# Edits to a minibinder against a Bacillota ferredoxin

The starting design was an 89-residue minibinder, modelled with two helices lying against a helical surface of a Bacillota ferredoxin, or possibly one domain of it.

Target sequence: MVETIQNCEAVCEHMTTHLKHRYDIHYRVRQLQFLRDCADICGLTAKFIARNSCFAKQAATLCAYICEVCGAECARFPDAESQSCAQICMHCARECRAFVIM

Starting design: SELERLKGQRAEVLALIAIDEKELNGYLNKIYALKAEEDAAEEEDPALAQEIYDTFKDAFRVLMIDNKHQDRLERIERRIAEVEAELAA

Co-folded model of the target and the binder:
Amino acid sequence: MVETIQNCEAVCEHMTTHLKHRYDIHYRVRQLQFLRDCADICGLTAKFIARNSCFAKQAATLCAYICEVCGAECARFPDAESQSCAQICMHCARECRAFVIM
Amino acid sequence: SELERLKGQRAEVLALIAIDEKELNGYLNKIYALKAEEDAAEEEDPALAQEIYDTFKDAFRVLMIDNKHQDRLERIERRIAEVEAELAA
């Protein structure tokens, strides 16, 4: 669970670097924005879960939301990197929602 | 005493964390309500989607503030444990 969220953080961070070098970056502004937000909340959520924070479930709720939004945006683009990121984000969102109901 | 000062600082930061929780829950409740409205809509509503995202950004800001308060609390509790150990020796 924490490992899944940390992996999503890393994939989203890598994607922001990948997009900056793409010829079509001007069509990816929303994707870039969501990737940055997703990476940031994933990092914070993993910390809160690991330290048993009383806010861990609230962080995971926000993480699930942005991972779904980010995954949906990534899925709009045909490149393999975006499609792979979409799947990783959707998987992370499912893990975050499972954590919230525990 | 140093222990009394530290316990006062701990009480202060715990009060800040309680404020963070209240604000965070307010934003989360707003996100849930807006999301339910979006899910019920037959058509996409870009203005509604933007409001949800803006509310997410507000909630995330509160989490970042809370993370700083949690870090401060950890430092205070570690120092309290050190002082209590010194007094028990």
């Amino acid at each position: 669970m924490v490992e899944t969220i940390q992996n999503c953080e890393a994939v989203c961070e890598h994607m922001t670097t990948h997009l900056k070098h793409r010829y079509d970056i001007h069509y990816r502004v929303r994707q870039l924005q969501f990737l940055r937000d997703c990476a940031d909340i994933c990092g914070l959520t993993a910390k809160f879960i690991a330290r048993n924070s009383c806010f861990a479930k609230q962080a995971a709720t926000l993480c699930a939301y942005i991972c779904e939004v980010c995954g949906a945006e990534c899925a709009r683009f045909p490149d393999a990197e975006s499609q792979s990121c979409a799947q990783i984000c959707m998987h992370c969102a499912r893990e975050c929602r499972a954590f919230v109901i525990m | 005493s140093e222990l009394e000062r530290l316990k006062g600082q701990r009480a202060e930061v715990l009060a800040l964390i309680a404020i963070d929780e209240k604000e965070l829950n307010g934003y989360l409740n707003k996100i849930y309500a807006l999301k339910a409205e979006e899910d019920a809509a037959e058509e996409e509503d870009p203005a509604l989607a933007q409001e949800i995202y803006d509310t997410f950004k507000d909630a995330f800001r509160v989490l970042m503030i809370d993370n700083k308060h949690q870090d401060r609390l950890e430092r205070i509790e570690r120092r309290i444990a050190e002082v209590e150990a010194e007094l028990a020796a």

On binder helix 1, I17 and E21 rested against target F55, while L24, L28 and Y32 covered target Q58, T61 and L62. Helix 2 laid F56, F60 and L63 along a largely nonpolar strip that included target I41, L44, F48, L62, Y65 and I66. Polar contacts flanked this strip, with binder Y53 and K57 meeting target D37 at one end, and binder N67 and D71 meeting target R51 at the other.

All structures and binding effects described here are predictions and may be mistaken. Each step altered the binder's parent sequence, meaning the best design up to that point, and was compared with it.

## Step 1: N67E+Q70D

Binder N67, on helix 2, lay against target L44 and F48 and hydrogen-bonded to R51, while Q70 only grazed target C54 and F55. Computed binding went up, and both edits entered the parent sequence.

E67 kept the nonpolar contacts and formed a salt bridge with target K47. D70 sat loosely near target F48, R51 and S53, and binder L24 gained contact with target F55. Added negative charge probably suited this basic patch, although the two edits were not separated.

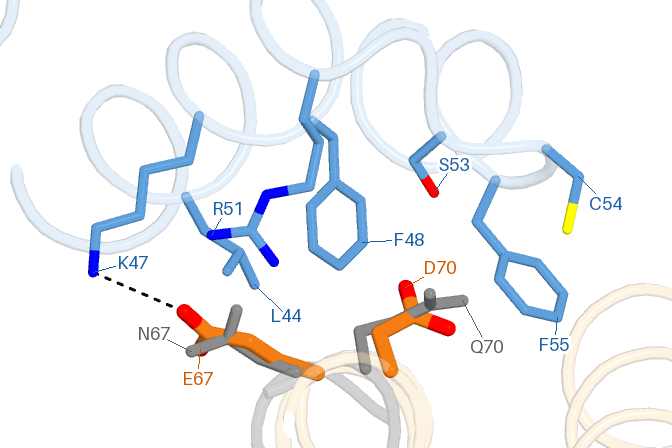
N67E+Q70D near target K47, F48 and R51, with old side chains in gray, new ones in orange and target residues in blue. These views use one predicted model apiece and draw its polar contacts as dashes; the text follows the consensus of the predictions, so the two can differ.

## Step 2: Y32F+E67W

Binder Y32, on helix 1, touched target T61, and E67 contacted target L44, F48 and K47. The pair was predicted to be harmful and was dropped.

F32 had no stable contact with the target. W67 spread over target L44, K47, F48 and R51 but could not form a salt bridge, and binder N25 gained a hydrogen bond to target Q58. The lost T61 contact, the lost charge or the bulk of tryptophan could each have contributed.

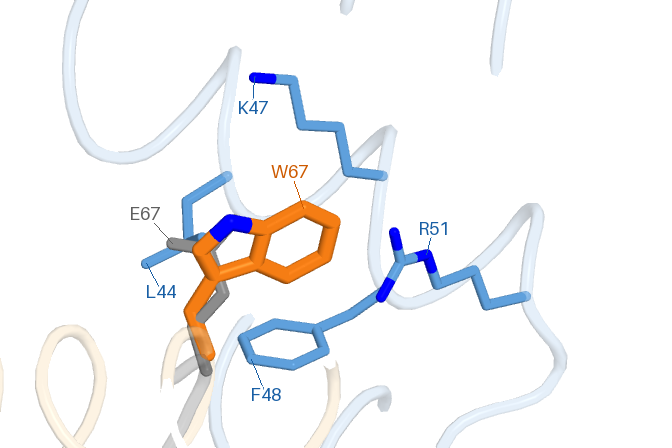
E67W beside target L44, K47, F48 and R51.

## Step 3: L24Y+I31H

On binder helix 1, L24 lay against target F55 and Q58, and I31 brushed target L62. Computed binding fell sharply, so the parent sequence was retained.

The variant could not be placed reliably on the target, leaving no new contacts to interpret. Tyrosine may have been too large at position 24, or histidine too polar at position 31.

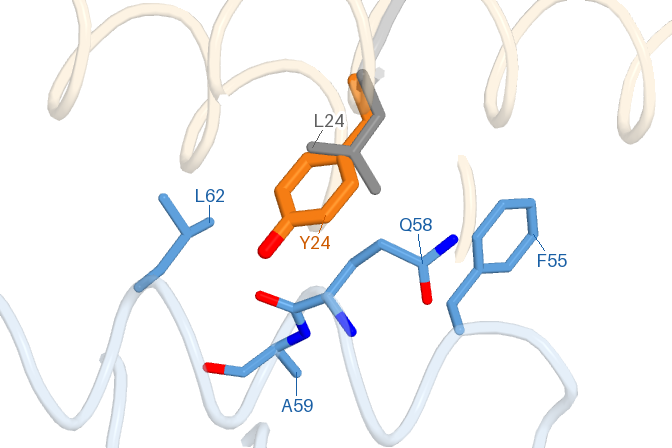
L24Y near target F55, Q58, A59 and L62, with the variant superimposed on the parent's pose.

## Step 4: I17V+F60E

Binder I17 touched target F55, while F60, on helix 2, covered target D40, I41 and L44. These edits were predicted to be harmful and were not kept.

V17 still reached F55, but E60 lost the packing and brought a negative charge close to target D37 and D40. Repulsion was the likeliest explanation, though a cost from V17 could not be excluded. New contacts from binder L63 to target F55 and from binder D70 to target S53 did not compensate.

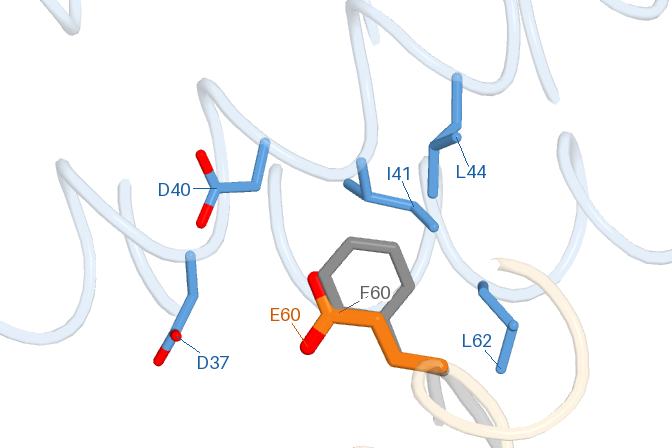
F60E among target D37, D40, I41, L44 and L62.

## Step 5: F56L+A59V

Binder F56 sat among target D37, L62, Y65 and I66, and binder A59 touched target L62. The combination was predicted to be strongly harmful and was discarded.

L56 reached only L62 and Y65, while V59 stayed against L62. Binder L28 lost target L62, and binder Y53 lost its hydrogen bond to target Q33 and its packing against D37, although new contacts appeared elsewhere. Leucine may have filled the site poorly, or the branched valine may have pushed the helices apart.

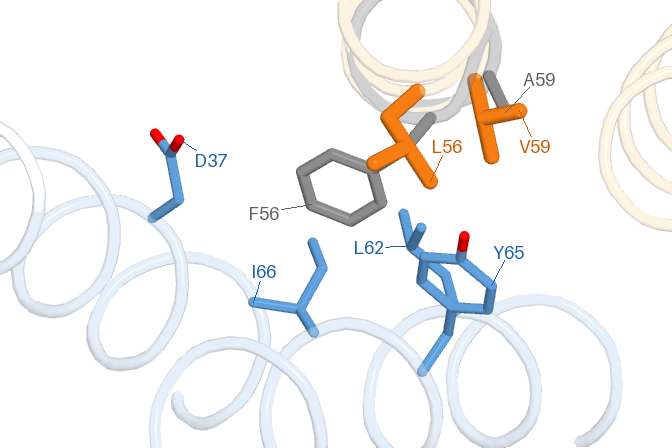
F56L+A59V near target D37, L62, Y65 and I66.

## Step 6: F60L

The ring of binder F60 lay across target D40, I41 and L44. Replacing it with leucine was predicted to be helpful, and the edit was carried forward.

L60 kept contact with D40 and I41. Binder M64 now reached target D40, while binder L63 lost target L44. The contacts alone did not explain the gain, but a smaller side chain may have fitted more easily while remaining nonpolar, unlike the glutamate of step 4.

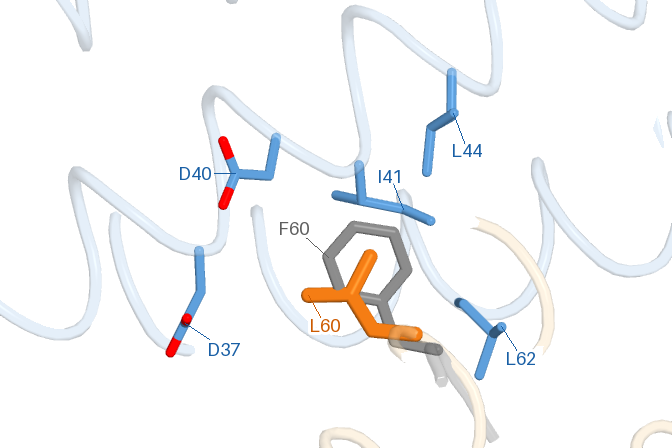
F60L with target D37, D40, I41, L44 and L62.

## Step 7: A49K+M64I

On binder helix 2, A49 made no consistent target contact and M64 touched target D40. Computed binding was essentially unchanged, and the parent sequence stayed in place.

K49 only skimmed target Y65, as I64 did target L44. Both positions appeared peripheral, which could explain why the substitutions were tolerated.

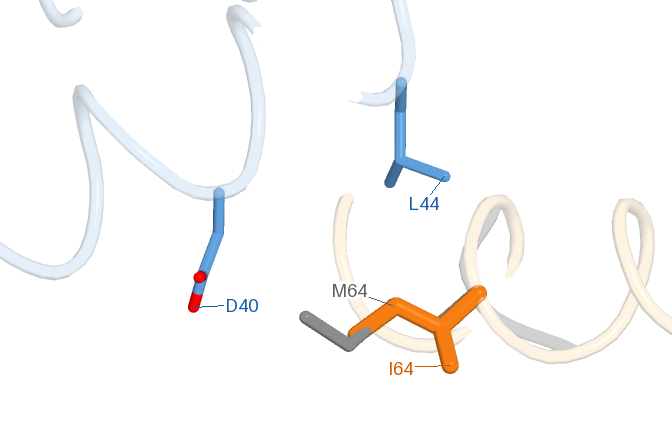
M64I near target D40 and L44.

## Step 8: F56M+D66A

Binder F56 contacted target D37, L62, Y65 and I66, and binder D66 lay against target F55. Together the edits raised computed binding, and both joined the parent sequence.

M56 kept L62, Y65 and I66 and reached target V69 in place of D37, while A66 remained against F55. Helix 1 gained contacts from D20 to target F55, N25 to Q58 and L28 to T61, although binder L63 lost target F48. Flexible methionine may have followed the nonpolar surface better than phenylalanine or the shorter leucine. Alanine also favors helices and removed a charge beside an aromatic ring, so either edit could have supplied the benefit.

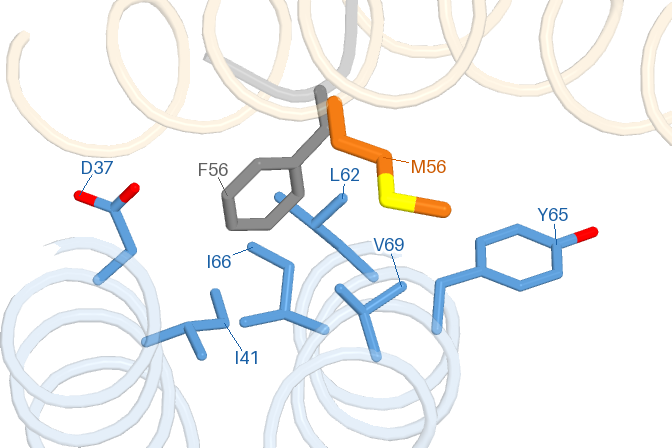
F56M among target D37, I41, L62, Y65, I66 and V69.

## Step 9: L28H+L60N

Binder L28 rested on target Q58 and T61, and L60 now lay against target D37 and I41. A large drop in computed binding followed, and neither edit was retained.

No dependable bound arrangement emerged. Each helix had exchanged an interface leucine for a polar residue, which probably made burial costly. This agreed with the earlier signs that position 60 preferred a nonpolar side chain, but L28H could have been equally responsible.

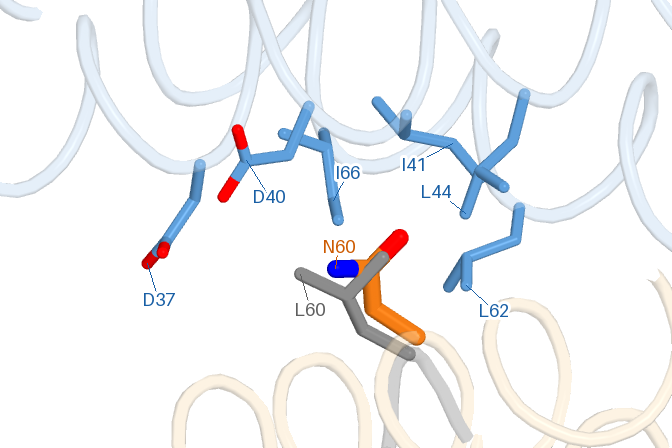
L60N near target D37, D40, I41 and L44, with the variant overlaid on the parent's pose.

## Step 10: E67P

Binder E67 lay along target L44, K47 and F48, pairing its charge with K47. Proline here was predicted to be harmful and was rejected.

P67 touched only F48. Binder M64 lost target D40, and binder D70 lost the F48 contact and R51 salt bridge it had acquired by this stage. Proline lacks a backbone hydrogen-bond donor, so these neighboring losses suggested a local distortion of helix 2.

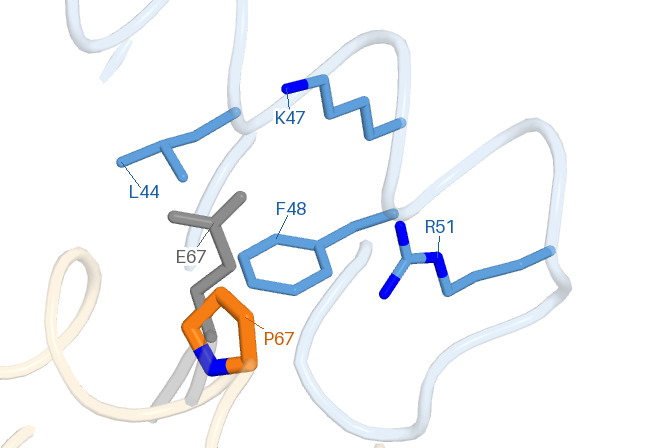
E67P beside target L44, K47, F48 and R51.

## Step 11: E67L+D70N

Binder E67 touched target L44 and F48 and formed a salt bridge with K47. D70 contacted target F48 and F55, paired with R51 and hydrogen-bonded to S53. Removing both charges was predicted to be harmless but brought no gain, so the parent sequence was kept.

L67 preserved packing against L44, K47 and F48, whereas N70 retained only F48. Binder D71 lost a salt bridge to target K47, and binder L63 regained target F48. Nonpolar contact may have offset the missing ion pairs, suggesting that charge loss alone did not account for steps 2 and 10.

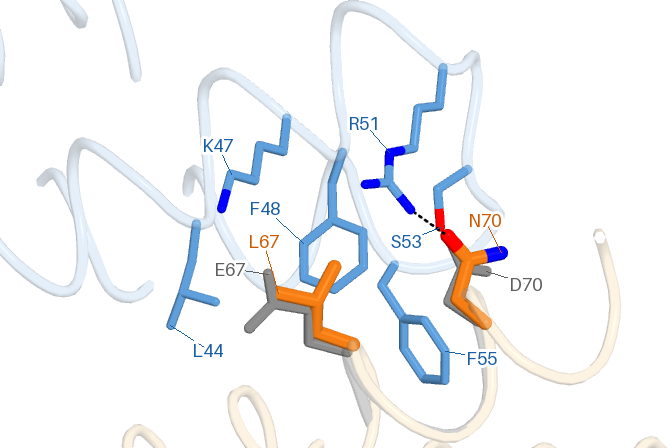
E67L+D70N near target L44, K47, F48, R51, S53 and F55.

## Step 12: K57I

Binder K57, on helix 2, formed a salt bridge with target D37. Computed binding hardly moved with isoleucine, and the edit was not adopted.

I57 rested against D37 without a charge pair, and binder L60 lost its contact with that residue. The salt bridge may have contributed little, as is common for ion pairs exposed to water.

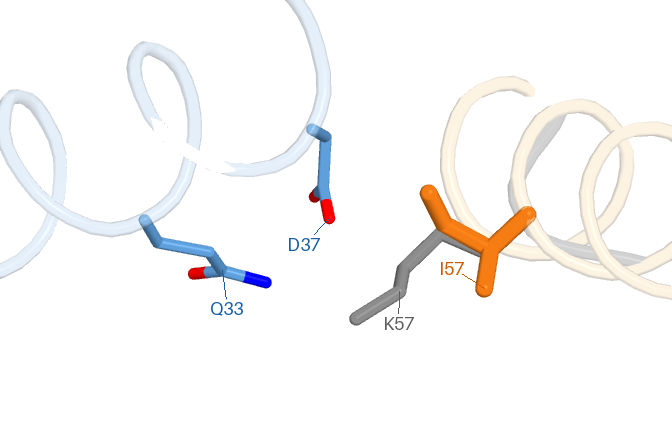
K57I near target Q33 and D37.

## Step 13: K57Y

Tyrosine next replaced binder K57, the salt-bridge partner of target D37. The predicted effect was neutral, leaving lysine in the parent sequence.

Y57 also lay against D37. Tolerance of basic, aliphatic and aromatic side chains implied that this position was not very selective.

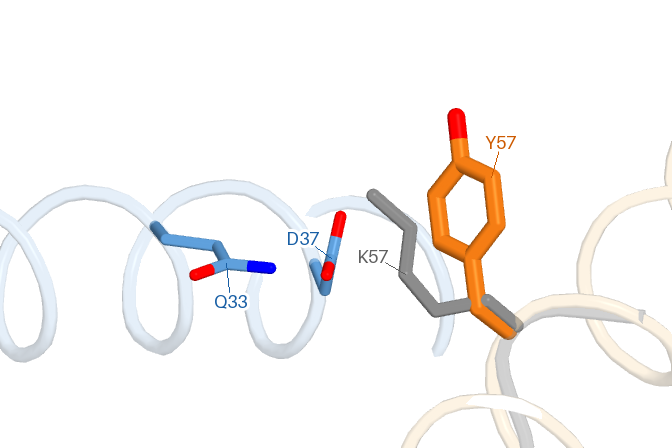
K57Y near target Q33 and D37.

## Step 14: L24A+I31W

Binder L24 contacted target F55 and Q58, and I31 by now rested against target Y65. Computed binding went down, and the edits were set aside.

A24 lost F55 and scarcely reached Q58, while W31 stayed on Y65. Binder L63 gained target F55 and Q58, but contacts from binder L28 to target T61, K35 to Y65 and M56 to V69 disappeared. Alanine may have left a gap, or tryptophan may have displaced its neighbors. Together with step 3, this hinted that helix 1 preferred medium-sized aliphatic residues at one or both positions.

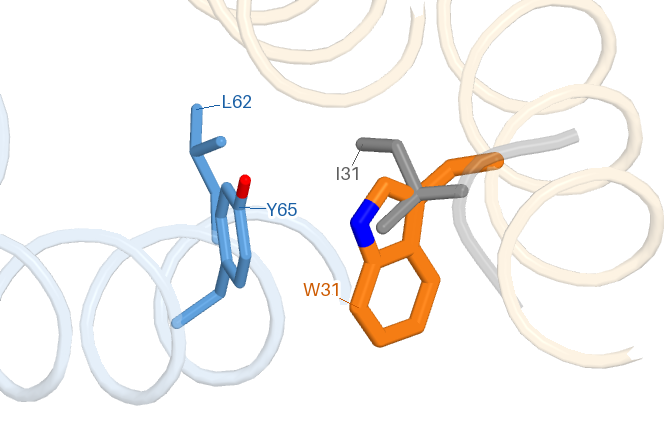
I31W beside target L62 and Y65.

## Step 15: N25H

Binder N25, on helix 1, hydrogen-bonded to target Q58. Histidine made no appreciable difference to computed binding and was not carried forward.

H25 made only glancing contact with Q58, so the hydrogen bond appeared dispensable.

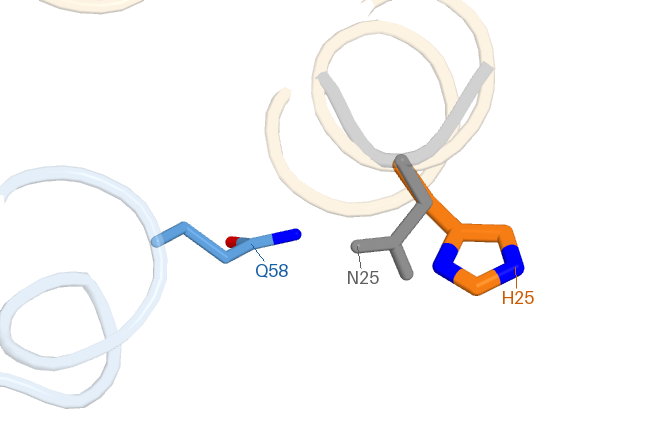
N25H beside target Q58.

## Step 16: Y32W+Y53R

Binder Y32 now only brushed target Y65, while Y53 touched target F34 and V69 and hydrogen-bonded to D37. The pair was predicted to be harmless, with no advantage over the parent sequence, which was retained.

W32 remained marginal against Y65. R53 kept F34 but lost the other contacts and approached the like charge of target R30. These changes did not explain why computed binding held steady.

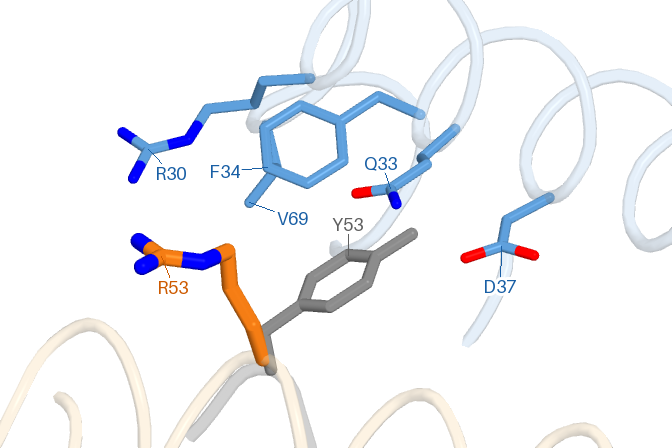
Y53R near target R30, Q33, F34, D37 and V69.

## The resulting design

The best design overall came from step 8 and carried F56M+F60L+D66A+N67E+Q70D, all on helix 2. Its interface was modelled with confidence, and its predicted binding was much better than that of the starting design.

Final design: SELERLKGQRAEVLALIAIDEKELNGYLNKIYALKAEEDAAEEEDPALAQEIYDTMKDALRVLMIAEKHDDRLERIERRIAEVEAELAA

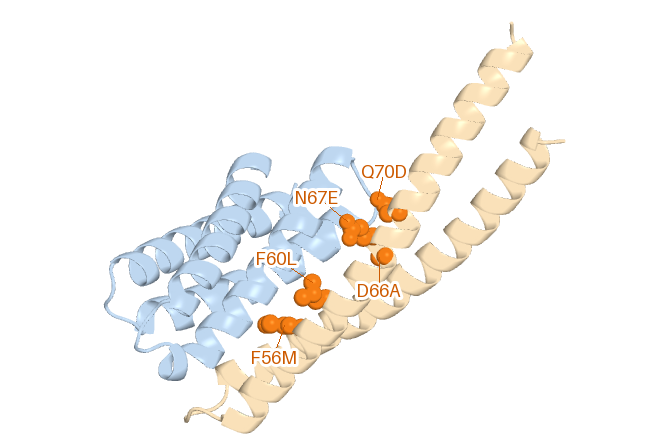
The final complex, with the target in pale blue, the binder in pale orange and side chains that differ from the start as orange spheres.

## What the predictions favored

The predictions favored a nonpolar core on binder helix 2, with methionine at 56 against target L62, Y65, I66 and V69, leucine at 60 against I41, and the original A59 and L63 beside L62. Only the benefit of leucine at 60 was shown by a single edit. The best design also placed binder A66 against target F55 and kept L24, L28 and I31 along the surface from target F55 to Y65.

Near target K47 and R51, acidic residues at binder positions 67 and 70 were favored over the starting amides, although leucine with asparagine served about as well. Positions 25, 49, 53, 57 and 64 tolerated the substitutions tried.

The predictions argued against proline at 67 and, less directly because the edits were paired, against acidic or polar residues at 60 beside target D37 and D40. They also disfavored F56L+A59V, Y32F+E67W and combinations that made the aliphatic face of helix 1 more polar or greatly changed the size of its side chains.